This site asks a binder to satisfy exposed acidic groups while covering the hydrophobic side chains scattered between them, mostly on loops. The target is an AB hydrolase-1 domain-containing protein from Dermacoccaceae, and the binder is an 81-residue minibinder. All structures and binding effects here are predicted; none is measured.

Target sequence: MDRLPDEPARGPDRTLPYGPAADQVIDRYDGSGPGLVVLVHGGFWKPAYDREHLRPMAAALSDNGFEVSLVEYRRPESGRWPVISADIRAALAHLGGVPAVIVGHSAGGQLAVWSLHQPEGAGLVGAVSLAGCLDLRSADHDGLGAGAVRALFDGAPPSNADPIRLPPRQPVVAVHGDADLDVPIEISRHYAQRTGARLVEIPGADHWPLITPGTDAFDVTIDSIRTLFARS

Starting binder: MRERENASAEIRAFIFENRDEIGKFFYENPELEDLDESSFPLFREFLKDFSEEERKEFFAYLAQPRIYLANRYKRLLEARQ

Modelled complex:
Amino acid sequence: MDRLPDEPARGPDRTLPYGPAADQVIDRYDGSGPGLVVLVHGGFWKPAYDREHLRPMAAALSDNGFEVSLVEYRRPESGRWPVISADIRAALAHLGGVPAVIVGHSAGGQLAVWSLHQPEGAGLVGAVSLAGCLDLRSADHDGLGAGAVRALFDGAPPSNADPIRLPPRQPVVAVHGDADLDVPIEISRHYAQRTGARLVEIPGADHWPLITPGTDAFDVTIDSIRTLFARS
Amino acid sequence: MRERENASAEIRAFIFENRDEIGKFFYENPELEDLDESSFPLFREFLKDFSEEERKEFFAYLAQPRIYLANRYKRLLEARQ
């Protein structure tokens, strides 16, 4: 089991459905400015891992002034990609095209960057990938997450789901610790080299500090988000 | 009683620092299951003062990067040819 931030954190101001299933919900955190962050959790797309470990990050973003929409999505035992992708698109449609920065951790980083290429993501002004799975073909080849990519697609990852194989439409900042064993930093390096995206490496960090409020790595996460709002 | 964060950080750091040796171990033993501290001398030395619960945490976490570590080691071997 992954170790998560264990500081107590306030809950969302409200939780709203974007569809009829229990997992088709968004946690909303009020903000005073500069804008909306859409936050997408990871867990290698597996049924067992939900949004709860990002609630401390969502609260911290709200304390920094951002309005936050922390997205939950269904994670079935089989046939995952059609369900997960439909839910991300439905969540974005629910937000109504409001300008936003989308931020994803781990598997959620793949979803966040992929969202820039969807019609429902037309309001997104950029993405921050936090240790994201941005090269699914390489992640599949290496068996990341104990074969999580193969399980996601019931086969090889298609090009239209793989961030490294999608031409960038909006700015992407990839943030990655160089001691990460869950998603190796080479994934973000290859993405940045191929696409020209900004890469911020965090020496000595593993998979978790960049979503953990109170760490130096989390300050980089905040700065990366602010940079995208400043450019928009 | 060990603090939860400290034990988890210690485990993650150990596996990262020894990723070449652990990768080699899994590359050479691809079918090995039911690991415990006696499976590999490096595990025995690191875990010798750990509680039963901490040892379970170690092996539960190790299962996730296992395939990647073996494949990484395989690529390191291939790059030297």

Each variant edits the binder and is compared with the running best, initially the starting design.

## Positions 8 and 12

Q: What's the verdict on S to E at position 8 with R to A at position 12?

A: Unfavourable, with far weaker predicted binding. Beforehand, binder S8 rests against target R3, while binder R12, also in helix 1, salt-bridges target D206 and touches target W208. Alanine cannot keep that bridge, but no reliable pose emerges, and either edit could be responsible.

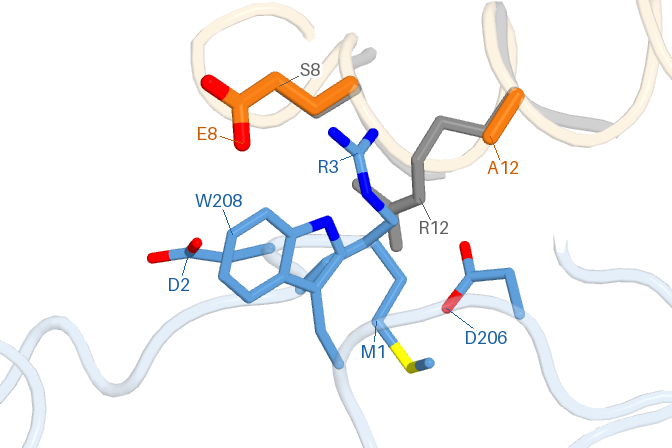
Edits S to E at position 8 and R to A at position 12, old side chains gray and new orange, with target R3, D206 and W208 in blue. Throughout, dashed lines are the polar contacts of just the one model drawn; a bond that most other predictions lack is treated as absent in the text.

## Positions 4 and 68

Q: R to Q at position 4 with Y to R at position 68: good idea or bad idea for binding?

A: Bad idea; predicted binding drops steeply. The loop edit removes a positive charge near target R3. The helix 3 edit removes a ring lying against target D142, L144 and P184, plausibly the costlier change, though the binder's placement becomes uncertain.

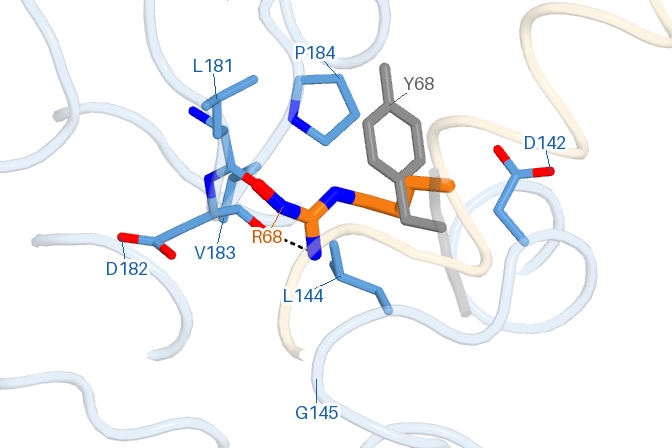
Y to R at position 68, with target D142, L144 and P184.

## Position 16

Q: In which direction does F to G at position 16 push binding?

A: Far downward, in the prediction. Binder F16 covers target A179 and L181, and without it no dependable pose forms. Glycine probably sacrifices that hydrophobic cover and may also loosen helix 1.

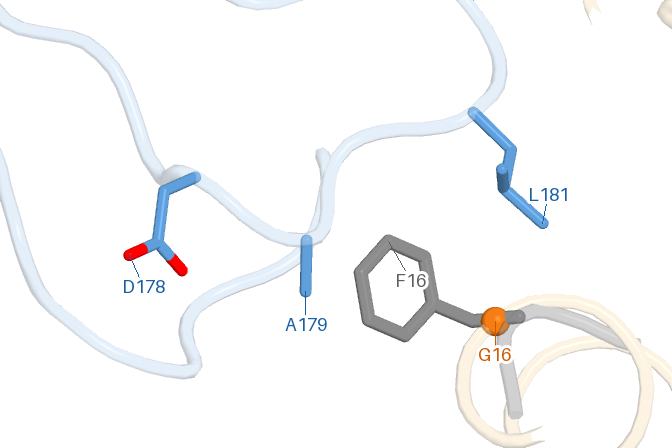
F to G at position 16, with target D178, A179 and L181.

## Positions 68 and 75

Q: What's the verdict on Y to T at position 68 with R to K at position 75?

A: Unfavourable, with much weaker modelled binding. Threonine lacks the reach of binder Y68, while lysine keeps the charge that pairs binder R75 with target D142. That suggests the ring is the greater loss, but no trustworthy pose confirms it.

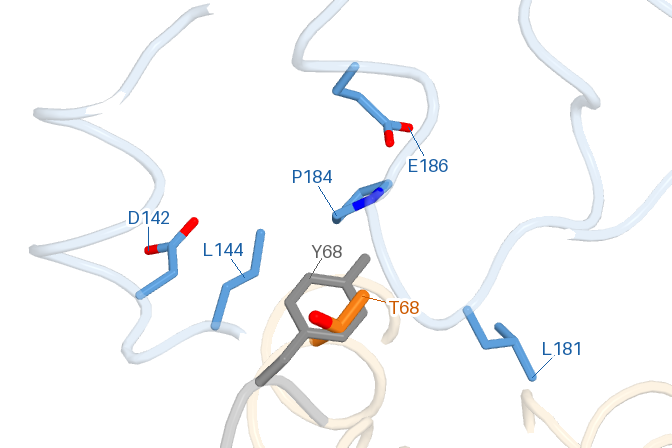
Y to T at position 68, with target D142, L144 and P184.

## Positions 5 and 68

Q: E to P at position 5 with Y to G at position 68: good idea or bad?

A: Bad idea; expected binding drops sharply, leaving the pose unresolved. Binder E5, in a loop, has no lasting target contact, so suspicion falls on glycine, which removes the ring and tends to destabilise helices.

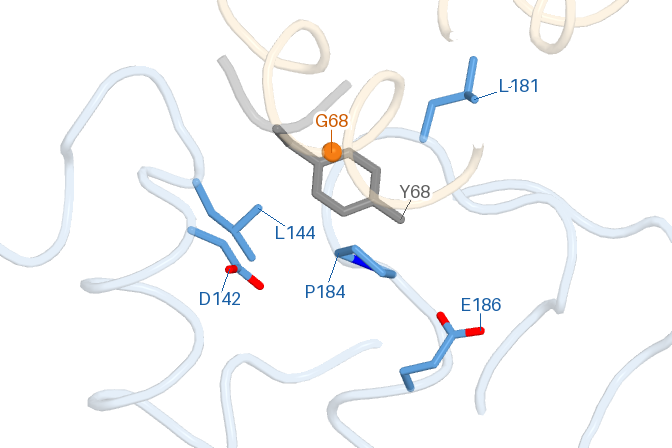
Y to G at position 68, with target D142, L144 and P184.

## Position 61

Q: In which direction does Y to E at position 61 push binding?

A: Nowhere much; predicted binding stays put. Binder Y61, in helix 3, only grazes target L181 and D182, so there seems little to lose. Glutamate finds no regular partner, the pose shifts, and the starting design remains the running best.

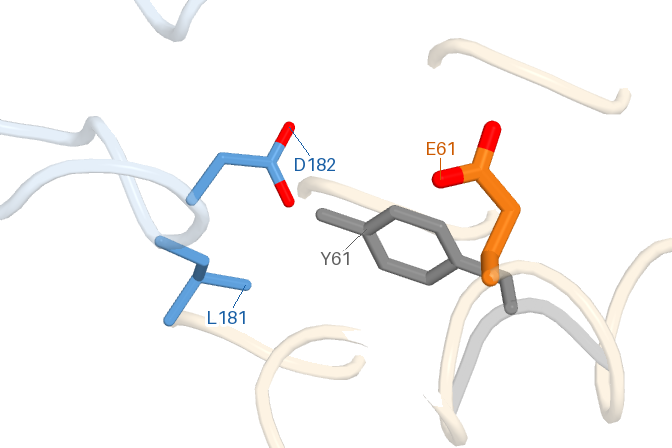
Y to E at position 61, with target L181 and D182.

## Positions 4 and 71

Q: What's the verdict on R to Q at position 4 with N to Y at position 71?

A: Unfavourable, with far weaker computed binding. Binder N71, in helix 3, hydrogen-bonds to the backbone of target D142. Bulky tyrosine may not fit there, but the variant has no credible pose and neither edit is tested alone.

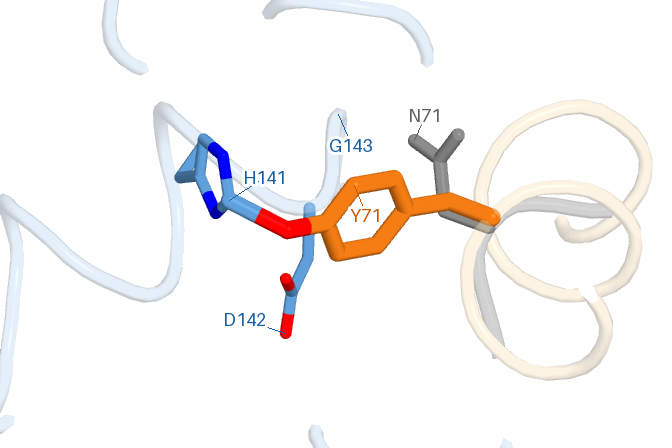
N to Y at position 71, with target H141, D142 and G143.

## Position 74

Q: K to E at position 74: good idea or bad idea for binding?

A: Good idea; predicted affinity rises, making this the running best. Neither side chain, on helix 3, steadily touches the target, so the effect seems indirect. Binder F16 gains contact with target D178, binder I67 reaches target D142, and binder Y68 hydrogen-bonds to target E186. Meanwhile, binder R12, I67 and N71 let go of target W208, A146 and the D142 backbone, respectively.

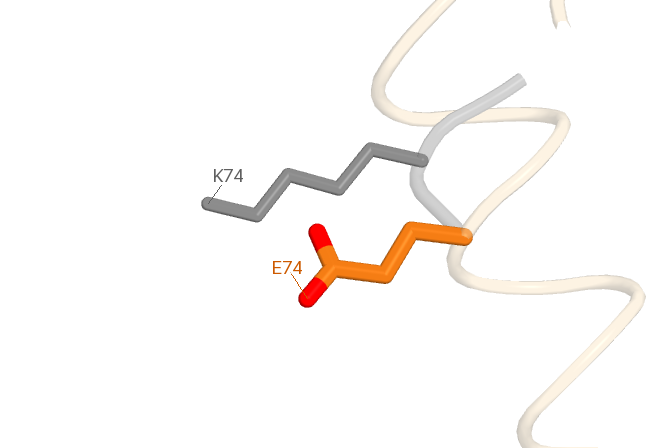
K to E at position 74, with no target residue close enough to draw.

## Positions 60 and 65

Q: In which direction do A to D at position 60 and P to I at position 65 push binding?

A: Upward, as modelled, and both edits carry forward. Position 60 makes no lasting contact, but isoleucine settles against target L181, which proline only brushes. Binder R12, Y61 and Q64 also gain contact with target W208, D182 and G145, respectively. Better hydrophobic cover and a more regular helix 3 are plausible reasons, though neither edit is isolated.

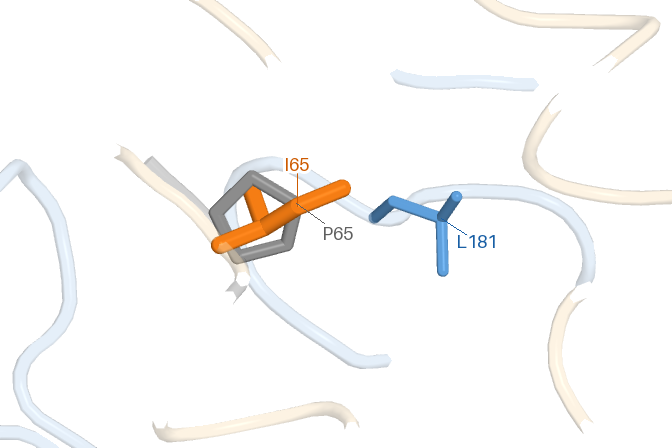
P to I at position 65, with target L181.

## Positions 5 and 12

Q: What's the verdict on E to M at position 5 with R to S at position 12?

A: Neutral. Predicted binding is about unchanged, and neither edit is kept. Position 5 still lacks a steady partner. Serine gives up the bridge to target D206 and the contact with target W208, merely skimming the surface. The pose shifts, perhaps compensating.

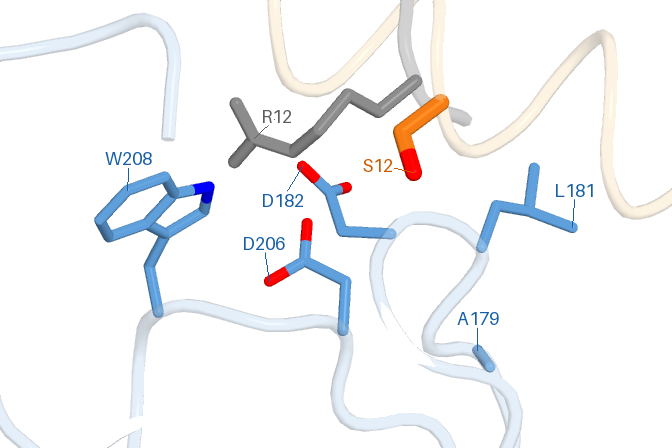
R to S at position 12, with target A179, L181, D206 and W208.

## Position 40

Q: F to I at position 40: good idea or bad?

A: Neither, really. Computed binding holds steady, and the running best stands. Neither residue at this loop position engages the target consistently.

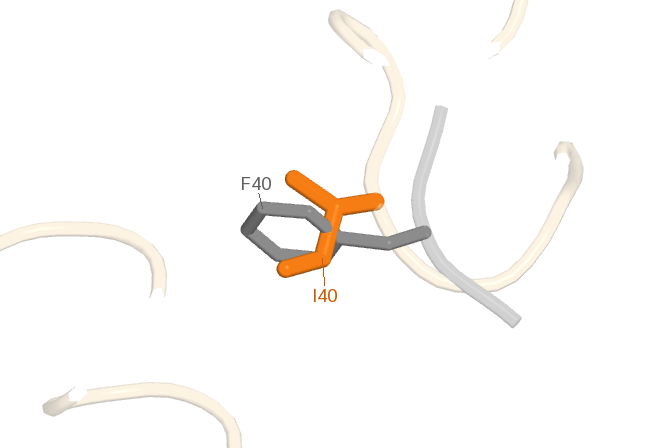
F to I at position 40, with no target residue close enough to draw.

## Positions 15 and 33

Q: In which direction do I to S at position 15 and E to K at position 33 push binding?

A: Upward, by prediction, and both join the running best. In helix 1, isoleucine's contact with target L181 fades to a graze with serine, while loop position 33 has no steady contact either way. The pose shifts and binder R12 nestles against target D206, but the contacts do not clearly explain the gain.

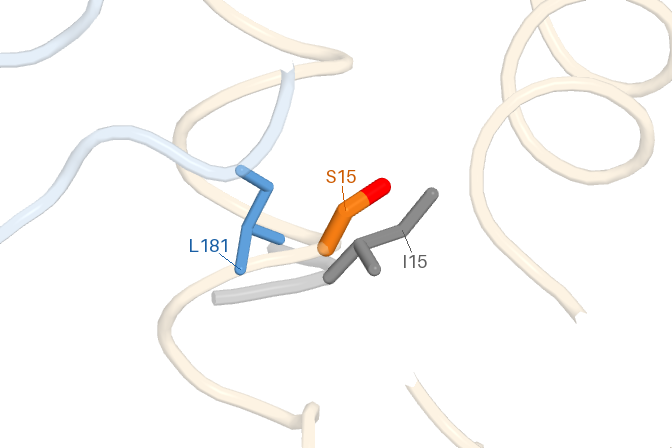
I to S at position 15, with target L181.

## Positions 61 and 67

Q: What's the verdict on Y to R at position 61 with I to H at position 67?

A: Unfavourable, with weaker expected binding. By now binder Y61 leans on and hydrogen-bonds to target D182. Arginine substitutes a salt bridge, but binder Q64 loses its hydrogen bond to that aspartate. Histidine also keeps little of isoleucine's contact with target D142 and G143. These losses may outweigh the new charge pair.

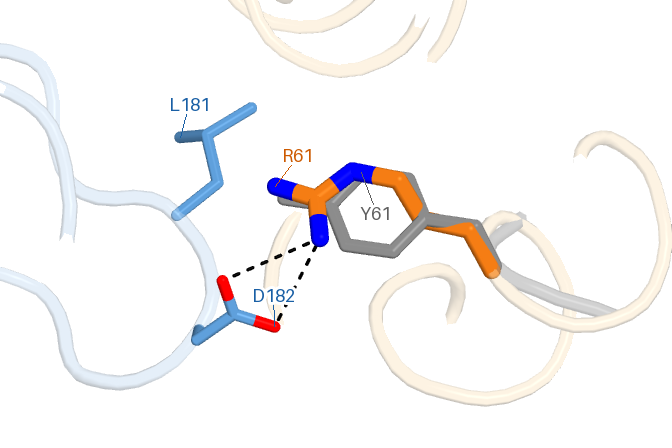
Y to R at position 61, with target L181 and D182.

## Position 1

Q: M to H at position 1: good idea or bad idea for binding?

A: Neither, really; modelled binding holds steady. This loop position has no persistent contact before or after. Binder N6 gains contact with target W208 to no evident benefit, and the edit is not kept.

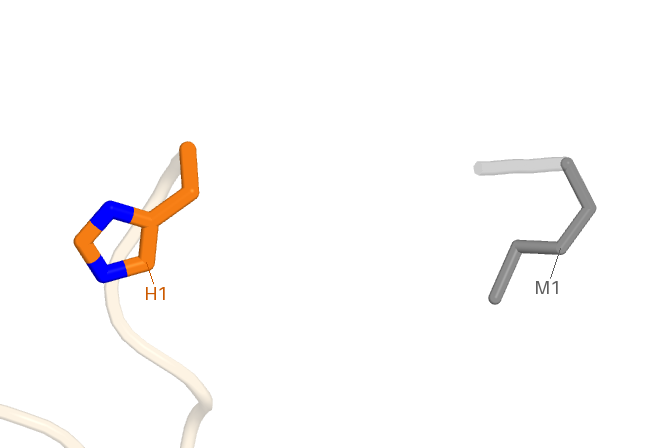
M to H at position 1, with the old binder laid onto the new pose and no target residue close enough to draw.

## Positions 16 and 65

Q: In which direction do F to L at position 16 and I to V at position 65 push binding?

A: Downward, in the prediction. Leucine still meets target A179 and L181 but no longer reaches target D178, and valine stays against target L181. Both side chains are smaller, so they probably cover this patch less fully.

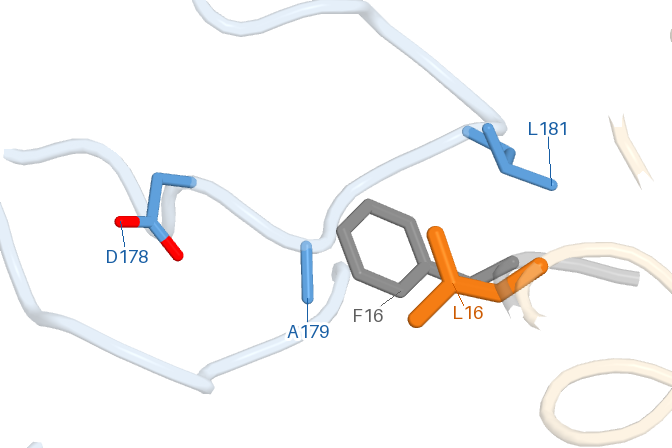
F to L at position 16, with target D178, A179 and L181.

## Positions 12 and 65

Q: What's the verdict on R to K at position 12 with I to F at position 65?

A: Unfavourable, with far weaker predicted binding. Lysine loses target W208 and hardly reaches target D206. Phenylalanine spreads from target L181 onto D182, while binder Y61 loses its hold on that aspartate and binder Q64 leaves target G145. Since serine at position 12 is tolerated in an earlier variant, crowding by the ring is a plausible but unproven cause.

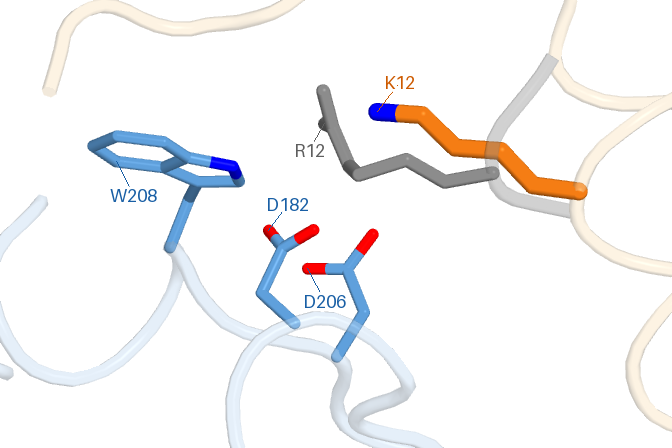
R to K at position 12, with target D182, D206 and W208.

## The overall best

The best design is predicted to bind far better than the start. It carries I to S at position 15, E to K at position 33, A to D at position 60, P to I at position 65 and K to E at position 74.

Final binder: MRERENASAEIRAFSFENRDEIGKFFYENPELKDLDESSFPLFREFLKDFSEEERKEFFDYLAQIRIYLANRYERLLEARQ

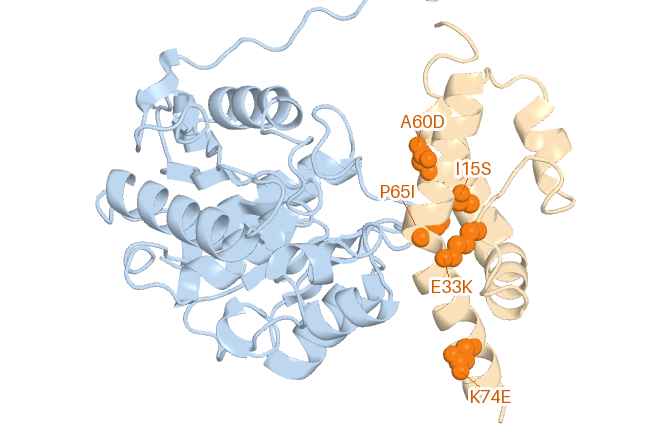
The final complex, target pale blue and binder pale orange, with side chains that differ from the start as orange spheres.

## What this target wants

The predictions favour aromatic cover from binder F16 over target D178, A179 and L181, and from binder Y68 over target D142, L144 and P184. Only the phenylalanine is tested alone. Medium hydrophobic side chains complete the surface, with binder I65 on target L181 and binder I67 on target D142 and G143.

Around these, the favoured design meets acids with hydrogen-bond donors and positive charges: binder Y61 and Q64 for target D182, binder N71 and R75 for target D142, and the apparently more replaceable binder R12 for target D206.

The predictions argue against stripping the ring from position 16. From paired edits, they also caution against losing tyrosine at 68, adding bulk at 71, resizing isoleucine at 65, or trading close packing and hydrogen bonds for a salt bridge.